The starting design was a nanobody (VHH) modeled against a putative zinc ribbon domain-containing protein from Eubacteriales.

Target sequence: MDMMEMKDMKICQSCGMPMKEDQFGTNADGSKNDTYCCYCYKDGEFAQNCTMEEMADFCAPFEVEGGRSKTVEEAKEGLMTYFSTLLRWKEK

Starting nanobody: QVQLQESGGGLVQAGGSLRLSCAASGNISSINNNGWYRQAPGKEREFVAAIYNEVNTAYADSVKGRFTISRDNAKNTVYLQMNSLKPEDTAVYYCASGFGSYWGQGTQVTVSS

Co-folded model of the target and the binder:
């Protein structure tokens, strides 16, 4: 049975991927962080000093592979727009 | 700081195979994303393959079915198996990690006709 309610699914505010509880990042004190995934956020810090554009460049091929975009160029454009709404990247 | 070192490039005849390696060292504990890119003389760098979470992979259309990316977490090494090589695959191949934050110096692959 593969049922997930959208209200129970957290979306990483850095890379945009859905997270299960075992994929949550960690805060400086070792507790789980449910805002960012464990690949993006560890020990209270982002794991890499990438830019939003660099993140979009990395993620774009996966959008094509998943069928959400036809080309990497189209995927990157969509990801740049999407990422600008995420907490890590949005301007305040 | 993460350092990446590519190896395994060289000269090969069309139809042949090569296996590229990218060894990571330094503060690598959080890095679970790796990519291969290539740049031919006079052209922009282009995406070749990427792996995320050891199992999620993506490939450029031009290499699908011929190239395979994989990762050996015990060795902190990413591989690119390149089969059925064509002259159009000639380029310097770069590995990248950390969502593009870290890059190797590149390894030359030359495919002769």
């Amino acid at each position: 049975m593969d049922m997930m309610e959208m209200k129970d699914m957290k979306i990483c505010q850095s890379c945009g991927m859905p997270m299960k509880e075992d994929q949550f990042g960690t805060n400086a004190d070792g507790s789980k962080n449910d805002t960012y995934c464990c690949y993006c956020y560890k020990d209270g810090e982002f794991a890499q000093n990438c830019t939003m554009e660099e993140m979009a460049d990395f993620c774009a091929p996966f959008e094509v592979e998943g069928g959400r975009s036809k080309t990497v160029e189209e995927a990157k454009e969509g990801l740049m727009t999407y990422f600008s709404t995420l907490l890590r990247w949005k301007e305040k | 700081q993460v350092q990446l070192q590519e190896s395994g490039g060289g000269l090969v005849q069309a139809g042949g195979s090569l296996r590229l390696s990218c060894a990571a060292s330094g503060n690598i504990s959080s890095i679970n994303n790796n990519g291969w890119y290539r740049q031919a003389p006079g052209k922009e760098r282009e995406f070749v393959a990427a792996i995320y979470n050891e199992v999620n992979t993506a490939y450029a259309d031009s290499v699908k079915g011929r190239f395979t990316i994989s990762r050996d977490n015990a060795k902190n090494t990413v591989y690119l198996q390149m089969n059925s090589l064509k002259p159009e695959d000639t380029a310097v191949y770069y590995c990248a990690s950390g969502f593009g934050s870290y890059w190797g110096q590149g390894t030359q692959v030359t495919v002769s006709s």

All structures were computed, so every effect on binding should be read as a prediction rather than a measurement. Numbering is sequential along each chain, not by an antibody scheme.

The nanobody sat on a largely hydrophobic surface around target F58 and F62. In CDR1, N32 lay against target Y39 and N33 against target F58. CDR2 residues A50, Y52, N56 and A58 together covered target M17, Y39, F58, P61 and F62, while binder N53 hydrogen-bonded to Y39. From CDR3, F99 reached target C40, Q48, C50, M55 and F58. In the framework, F47 rested on target P61 and K64 formed a salt bridge with target E65.

Each round mutated the best nanobody so far, called the template, and was compared with it.

## Round 1: F99Y

F99Y in CDR3 improved predicted binding and was carried forward. The tyrosine kept the phenylalanine's contacts with target Q48, C50, M55 and F58, though not C40, and binder N53 stopped packing against target Y39. A hydroxyl may suit this partly polar site, but no new hydrogen bond appeared to explain the gain.

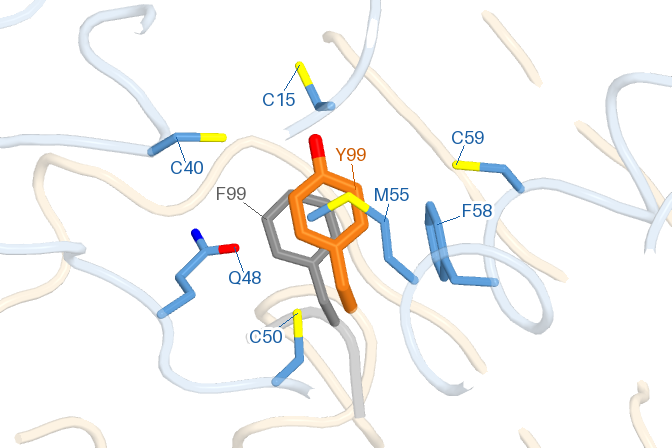
F99Y near target C40, Q48, C50, M55 and F58, with the old side chain gray, the new one orange and target residues blue. Dashes in these pictures mark polar contacts in a single prediction; some don't hold up in repeat predictions, and the text doesn't count them.

## Round 2: Y52R

Y52R in CDR2 ranked higher and joined F99Y in the template. The tyrosine had by then touched only target M17 and F62, whereas arginine also reached F58. Binder N53 regained target Y39 and binder Y99 gained target C59, although hydrogen bonds from binder S29 to target K42 and binder S101 to the target N49 backbone disappeared. Arginine's flexible chain may fit these aromatic rings better than a rigid ring does.

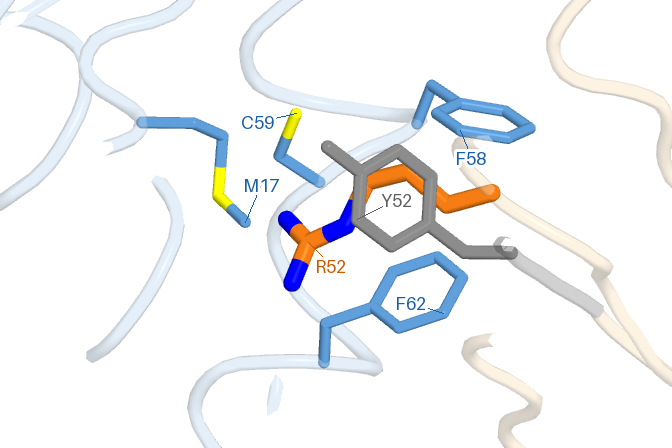
Y52R beside target M17, F58, C59 and F62.

## Round 3: S30I

With S30I in CDR1, predicted affinity was lower, and serine was retained. It had hydrogen-bonded to the backbone of target A47, while isoleucine found no lasting contact. The likely cost was the loss of a polar bond with no hydrophobic packing in return.

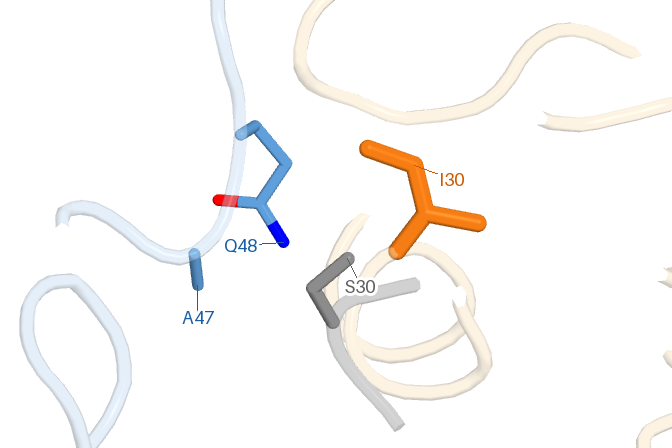
S30I near target A47 and Q48, with the old binder superimposed on the new pose.

## Round 4: S101G

S101G in CDR3 was expected to hurt binding and was not kept. Serine had formed a hydrogen bond to the backbone of target C50; glycine only grazed target N49, C50 and E54. Removing the side chain probably left this part of the loop less supported and more flexible.

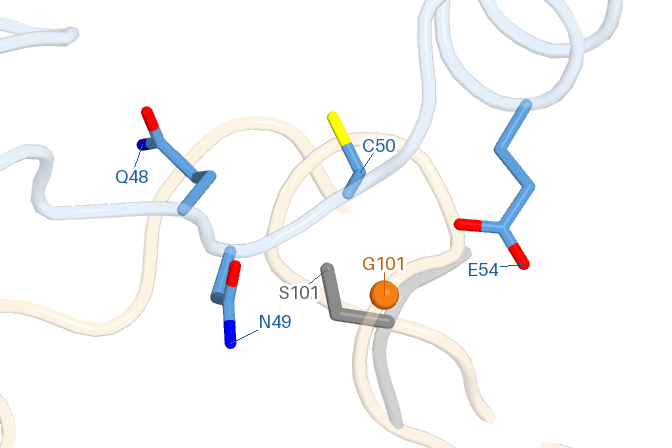
S101G alongside target Q48, N49, C50 and E54.

## Round 5: A50Y

The CDR2 mutation A50Y ranked far lower than the template. Alanine had fitted against target F58 and F62, but the tyrosine variant could not be placed reliably, leaving its contacts unknown. A plausible inference is that the space next to these rings was too tight for a large side chain.

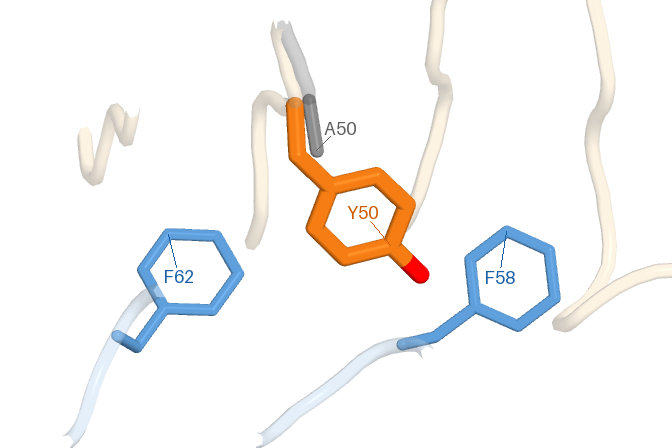
A50Y with target F58 and F62.

## Round 6: R52F

Predicted binding was reduced by R52F, so arginine stayed. Phenylalanine touched target F58 and F62 but lost M17. The surrounding changes of round 2 also reversed: the hydrogen bonds of binder S29 and S101 returned, while binder N53 left target Y39 and binder Y99 left target C59. Both aromatic residues thus fared worse than arginine, suggesting that a ring was not the best match here.

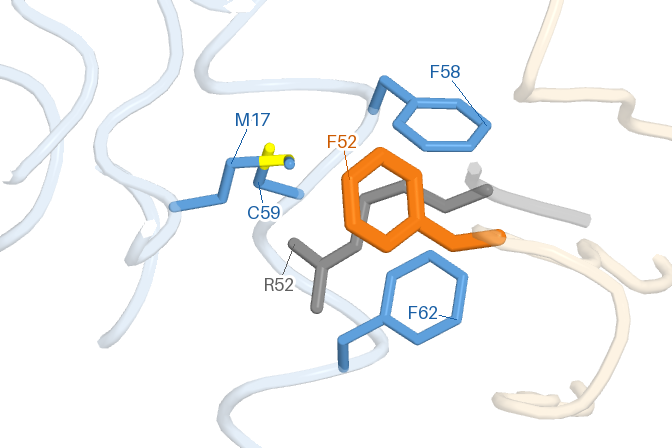
R52F facing target M17, F58, C59 and F62.

## Round 7: N53D

N53D in CDR2 gave much lower predicted affinity and was dropped. Aspartate kept asparagine's packing against target Y39 and added a hydrogen bond to it, and binder N33 bonded to the Y39 backbone. However, binder R52 lost target M17 and binder Y99 lost target C59. The cost of partly burying a negative charge may have outweighed the extra hydrogen bonds.

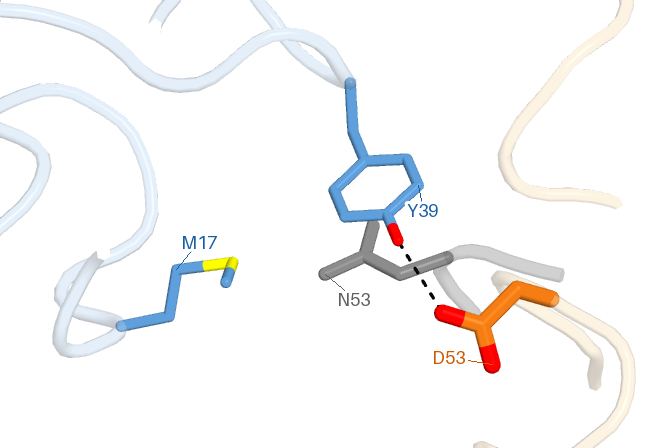
N53D next to target M17 and Y39.

## Round 8: Y102T

Y102T in CDR3 left predicted binding essentially unchanged, and the template stood. Neither residue held a stable contact with the target, which probably explains the tolerance. Binder R52 lost target M17, binder Y99 lost target C59, and binder S101 lost its bond to target C50, so such losses need not signal a poorer design.

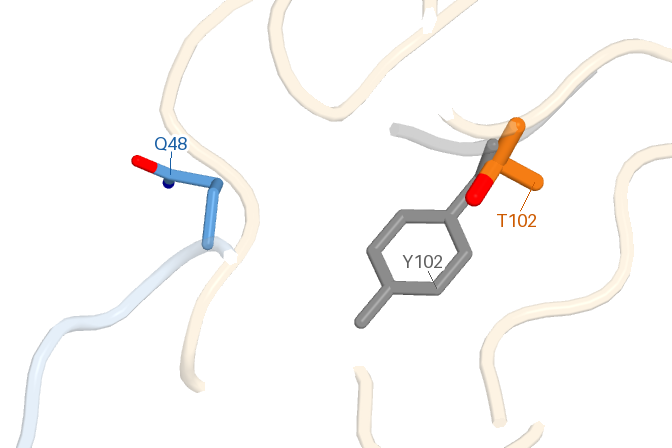
Y102T shown with target Q48.

## Round 9: G35M

G35M in CDR1 was expected to hurt binding severely. Glycine had scarcely reached target F58, and methionine packed against it, but binder A50 lost that same ring and binder R52 lost target M17. The added bulk seems to have displaced existing packing, and glycine was retained.

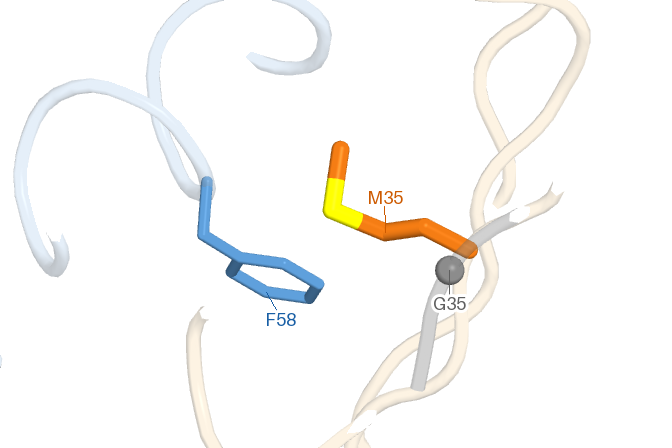
G35M beside target F58.

## Round 10: G98L

The design carrying G98L in CDR3 ranked far lower and was set aside. Glycine had brushed target Q48 and C50; leucine settled against Q48 alone, and neighboring binder Y99 lost target C59. Glycine permits backbone shapes that leucine disfavors, and the loop may have needed one to seat Y99.

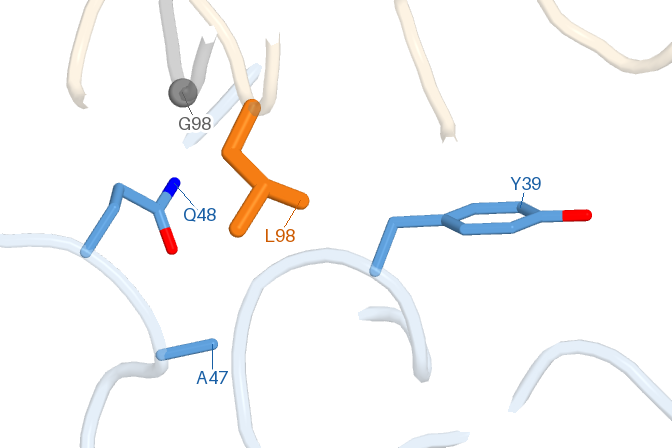
G98L near target Y39, A47 and Q48.

## Round 11: Y99R

Y99R sharply reduced predicted binding. In the template, tyrosine lay among target C40, C50, M55, F58 and C59. Arginine kept only C50, M55 and F58, and binder R52 lost target M17. This sulfur-rich, aromatic pocket probably suited a broad neutral ring better than a charged chain, and tyrosine stayed.

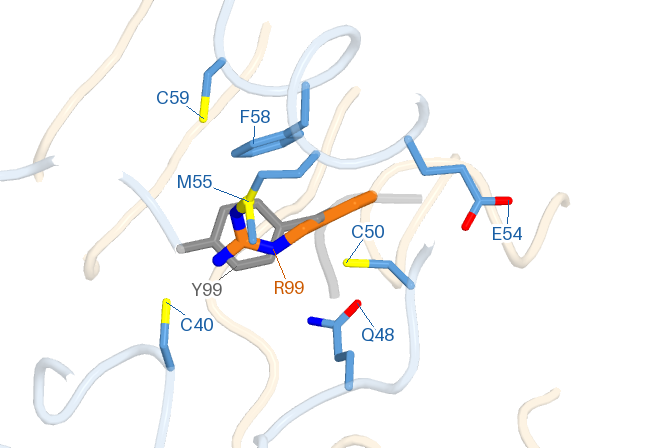
Y99R among target C40, C50, M55, F58 and C59.

## Round 12: S101K

Predicted affinity was lower with S101K, which was not adopted. The hydrogen bond at this position moved from the backbone of target C50 to that of N49. The backbone of binder Y59 gained a bond to target E65, but binder Y99 lost target C59. Accommodating lysine may have shifted CDR3 unfavorably in this template.

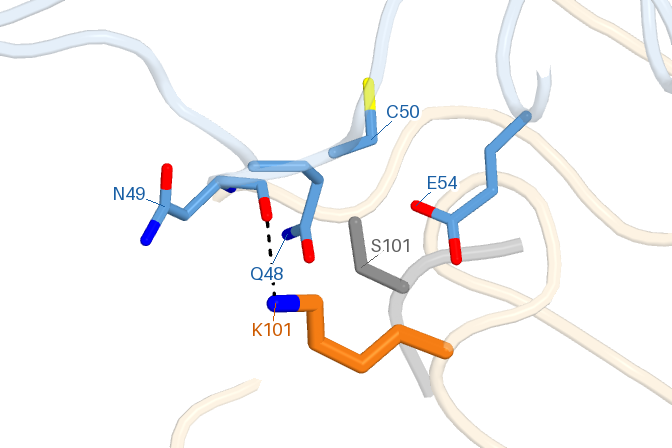
S101K beside target Q48, N49, C50 and E54.

## Round 13: Y99T

Y99T ranked far below the template. Threonine touched target Q48 and C50 but gave up the ring's contacts with C40, M55, F58 and C59. Binder R52 also lost target M17, and binder S101 its bond to target C50. The short side chain was probably unable to fill the pocket.

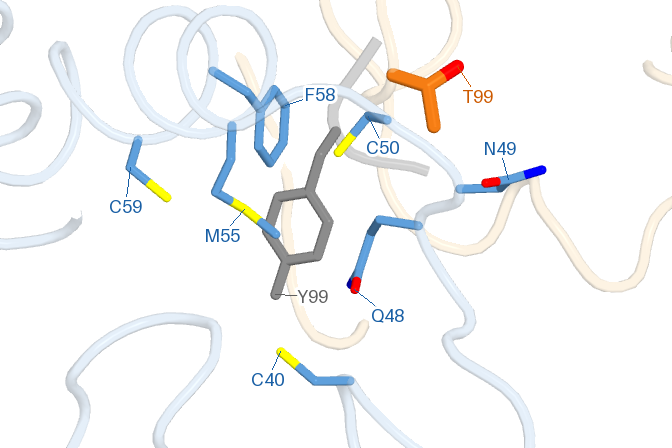
Y99T with target C40, Q48, C50, M55, F58 and C59.

## Round 14: S101I

S101I greatly lowered predicted affinity and was discarded. Isoleucine lay against target N49 and C50 in place of serine's hydrogen bond to the C50 backbone, and binder Y99 lost target C59. A branched, nonpolar side chain may have covered polar backbone groups without offering them a partner.

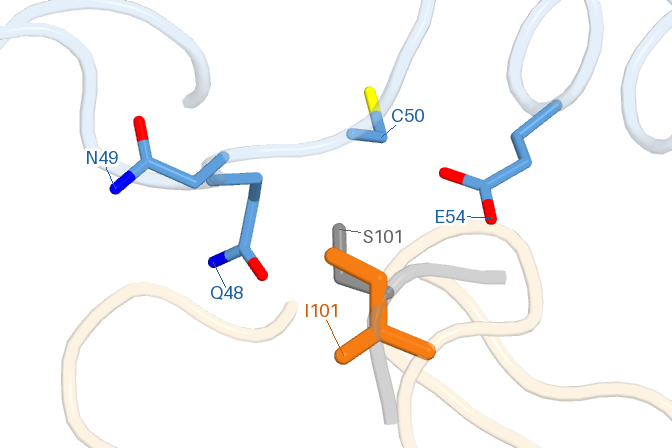
S101I near target Q48, N49, C50 and E54.

## Round 15: G100L

G100L in CDR3 was expected to help binding and entered the template alongside F99Y and Y52R. Glycine had only skimmed target E54, whereas leucine packed against target E54, D57 and F58. It apparently filled free space along the helix, covering the aromatic ring and the nonpolar portions of the acidic residues without displacing other contacts.

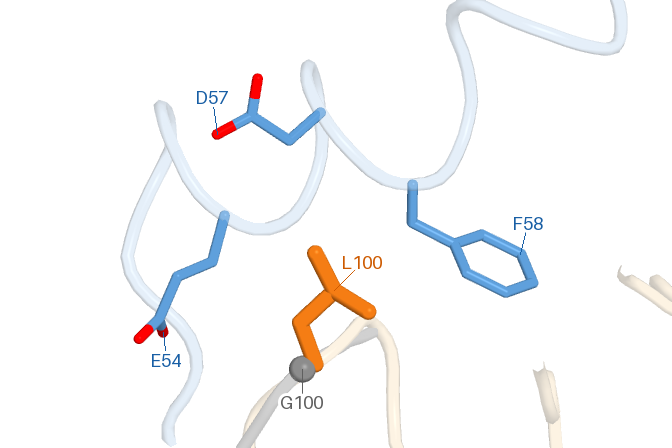
G100L beside target E54, D57 and F58.

## Round 16: R52K

R52K ranked about level with the new template, so arginine was kept. Lysine held target F58 and F62 but lost M17, and it avoided arginine's close approach to the like-charged target R68. Binder N32 gained a hydrogen bond to the target Y39 backbone. These changes may have balanced out, with either long, flexible, basic side chain suiting the position.

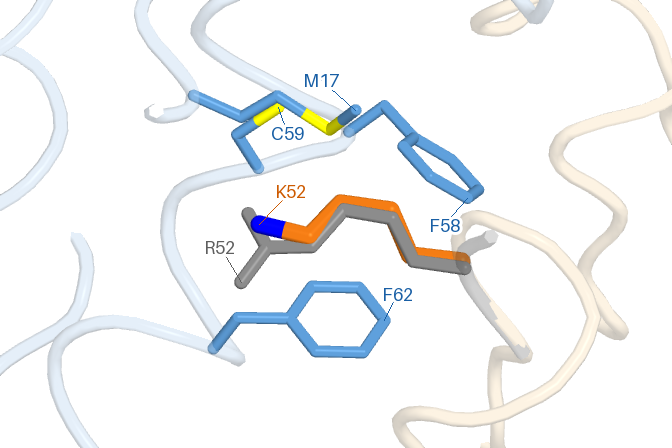
R52K facing target M17, F58, C59 and F62.

## Round 17: S101R

Predicted binding was about unchanged with S101R, and serine remained. Arginine preserved the packing against target C50 but not the backbone hydrogen bond, so that bond appeared dispensable here. The contacts did not explain why arginine was tolerated when lysine had not been; the templates also differed, as only this one contained L100.

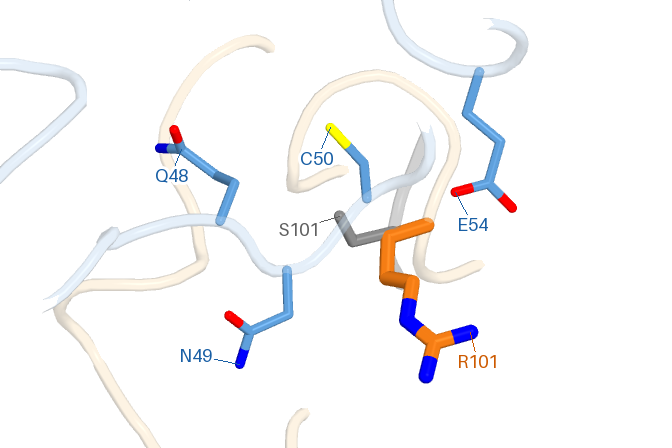
S101R alongside target Q48, N49, C50 and E54.

## Round 18: L100V

L100V reduced predicted binding, and leucine was retained. Valine still touched target E54 and F58 but no longer D57. Binder Y99 lost target C50 and C59, while binder S101 gained a bond to the target N49 backbone. Being shorter and branched nearer the backbone, valine probably covered less of the helix and unsettled the adjacent tyrosine.

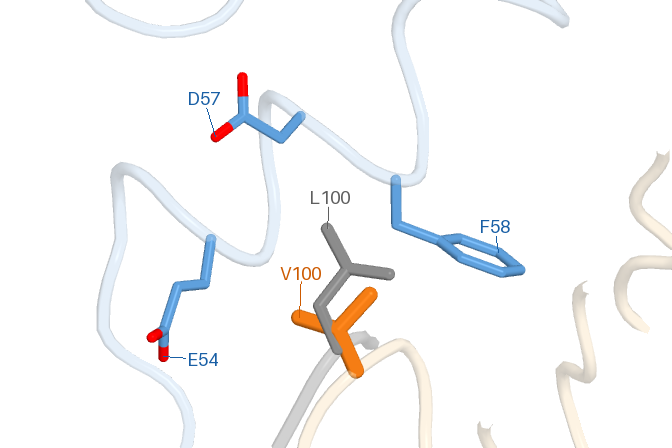
L100V next to target E54, D57 and F58.

## Final design and target preferences

The best design came from round 15 and combined Y52R, F99Y and G100L. It ranked far higher than the starting nanobody, and its interface was predicted with moderate confidence.

Final nanobody: QVQLQESGGGLVQAGGSLRLSCAASGNISSINNNGWYRQAPGKEREFVAAIRNEVNTAYADSVKGRFTISRDNAKNTVYLQMNSLKPEDTAVYYCASGYLSYWGQGTQVTVSS

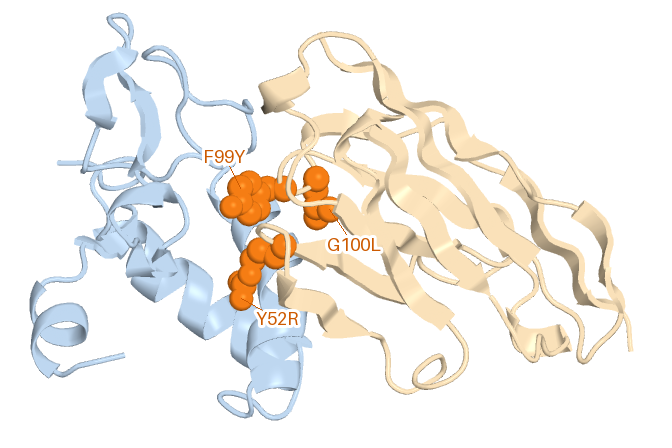
The final complex, with the target pale blue, the binder pale orange and the side chains changed by Y52R, F99Y and G100L as orange spheres.

The predictions favored a binder that covered target F58 and its hydrophobic surroundings without crowding them. Binder position 99 called for an aromatic ring, preferably tyrosine, in the pocket around target C50 and M55. Position 100 did best with leucine, which reached along the target helix. Position 52 favored arginine or lysine over an aromatic ring against target F58 and F62.

Around this core, the predictions favored keeping polar binder residues: serine at 30, neutral asparagine at 53, and serine at 101, where arginine was also tolerated alongside L100. Position 102 accepted threonine with little effect. The changes most strongly disfavored were added bulk at binder G35, A50 or G98, a negative charge at 53, isoleucine at 101, and loss of the ring at 99.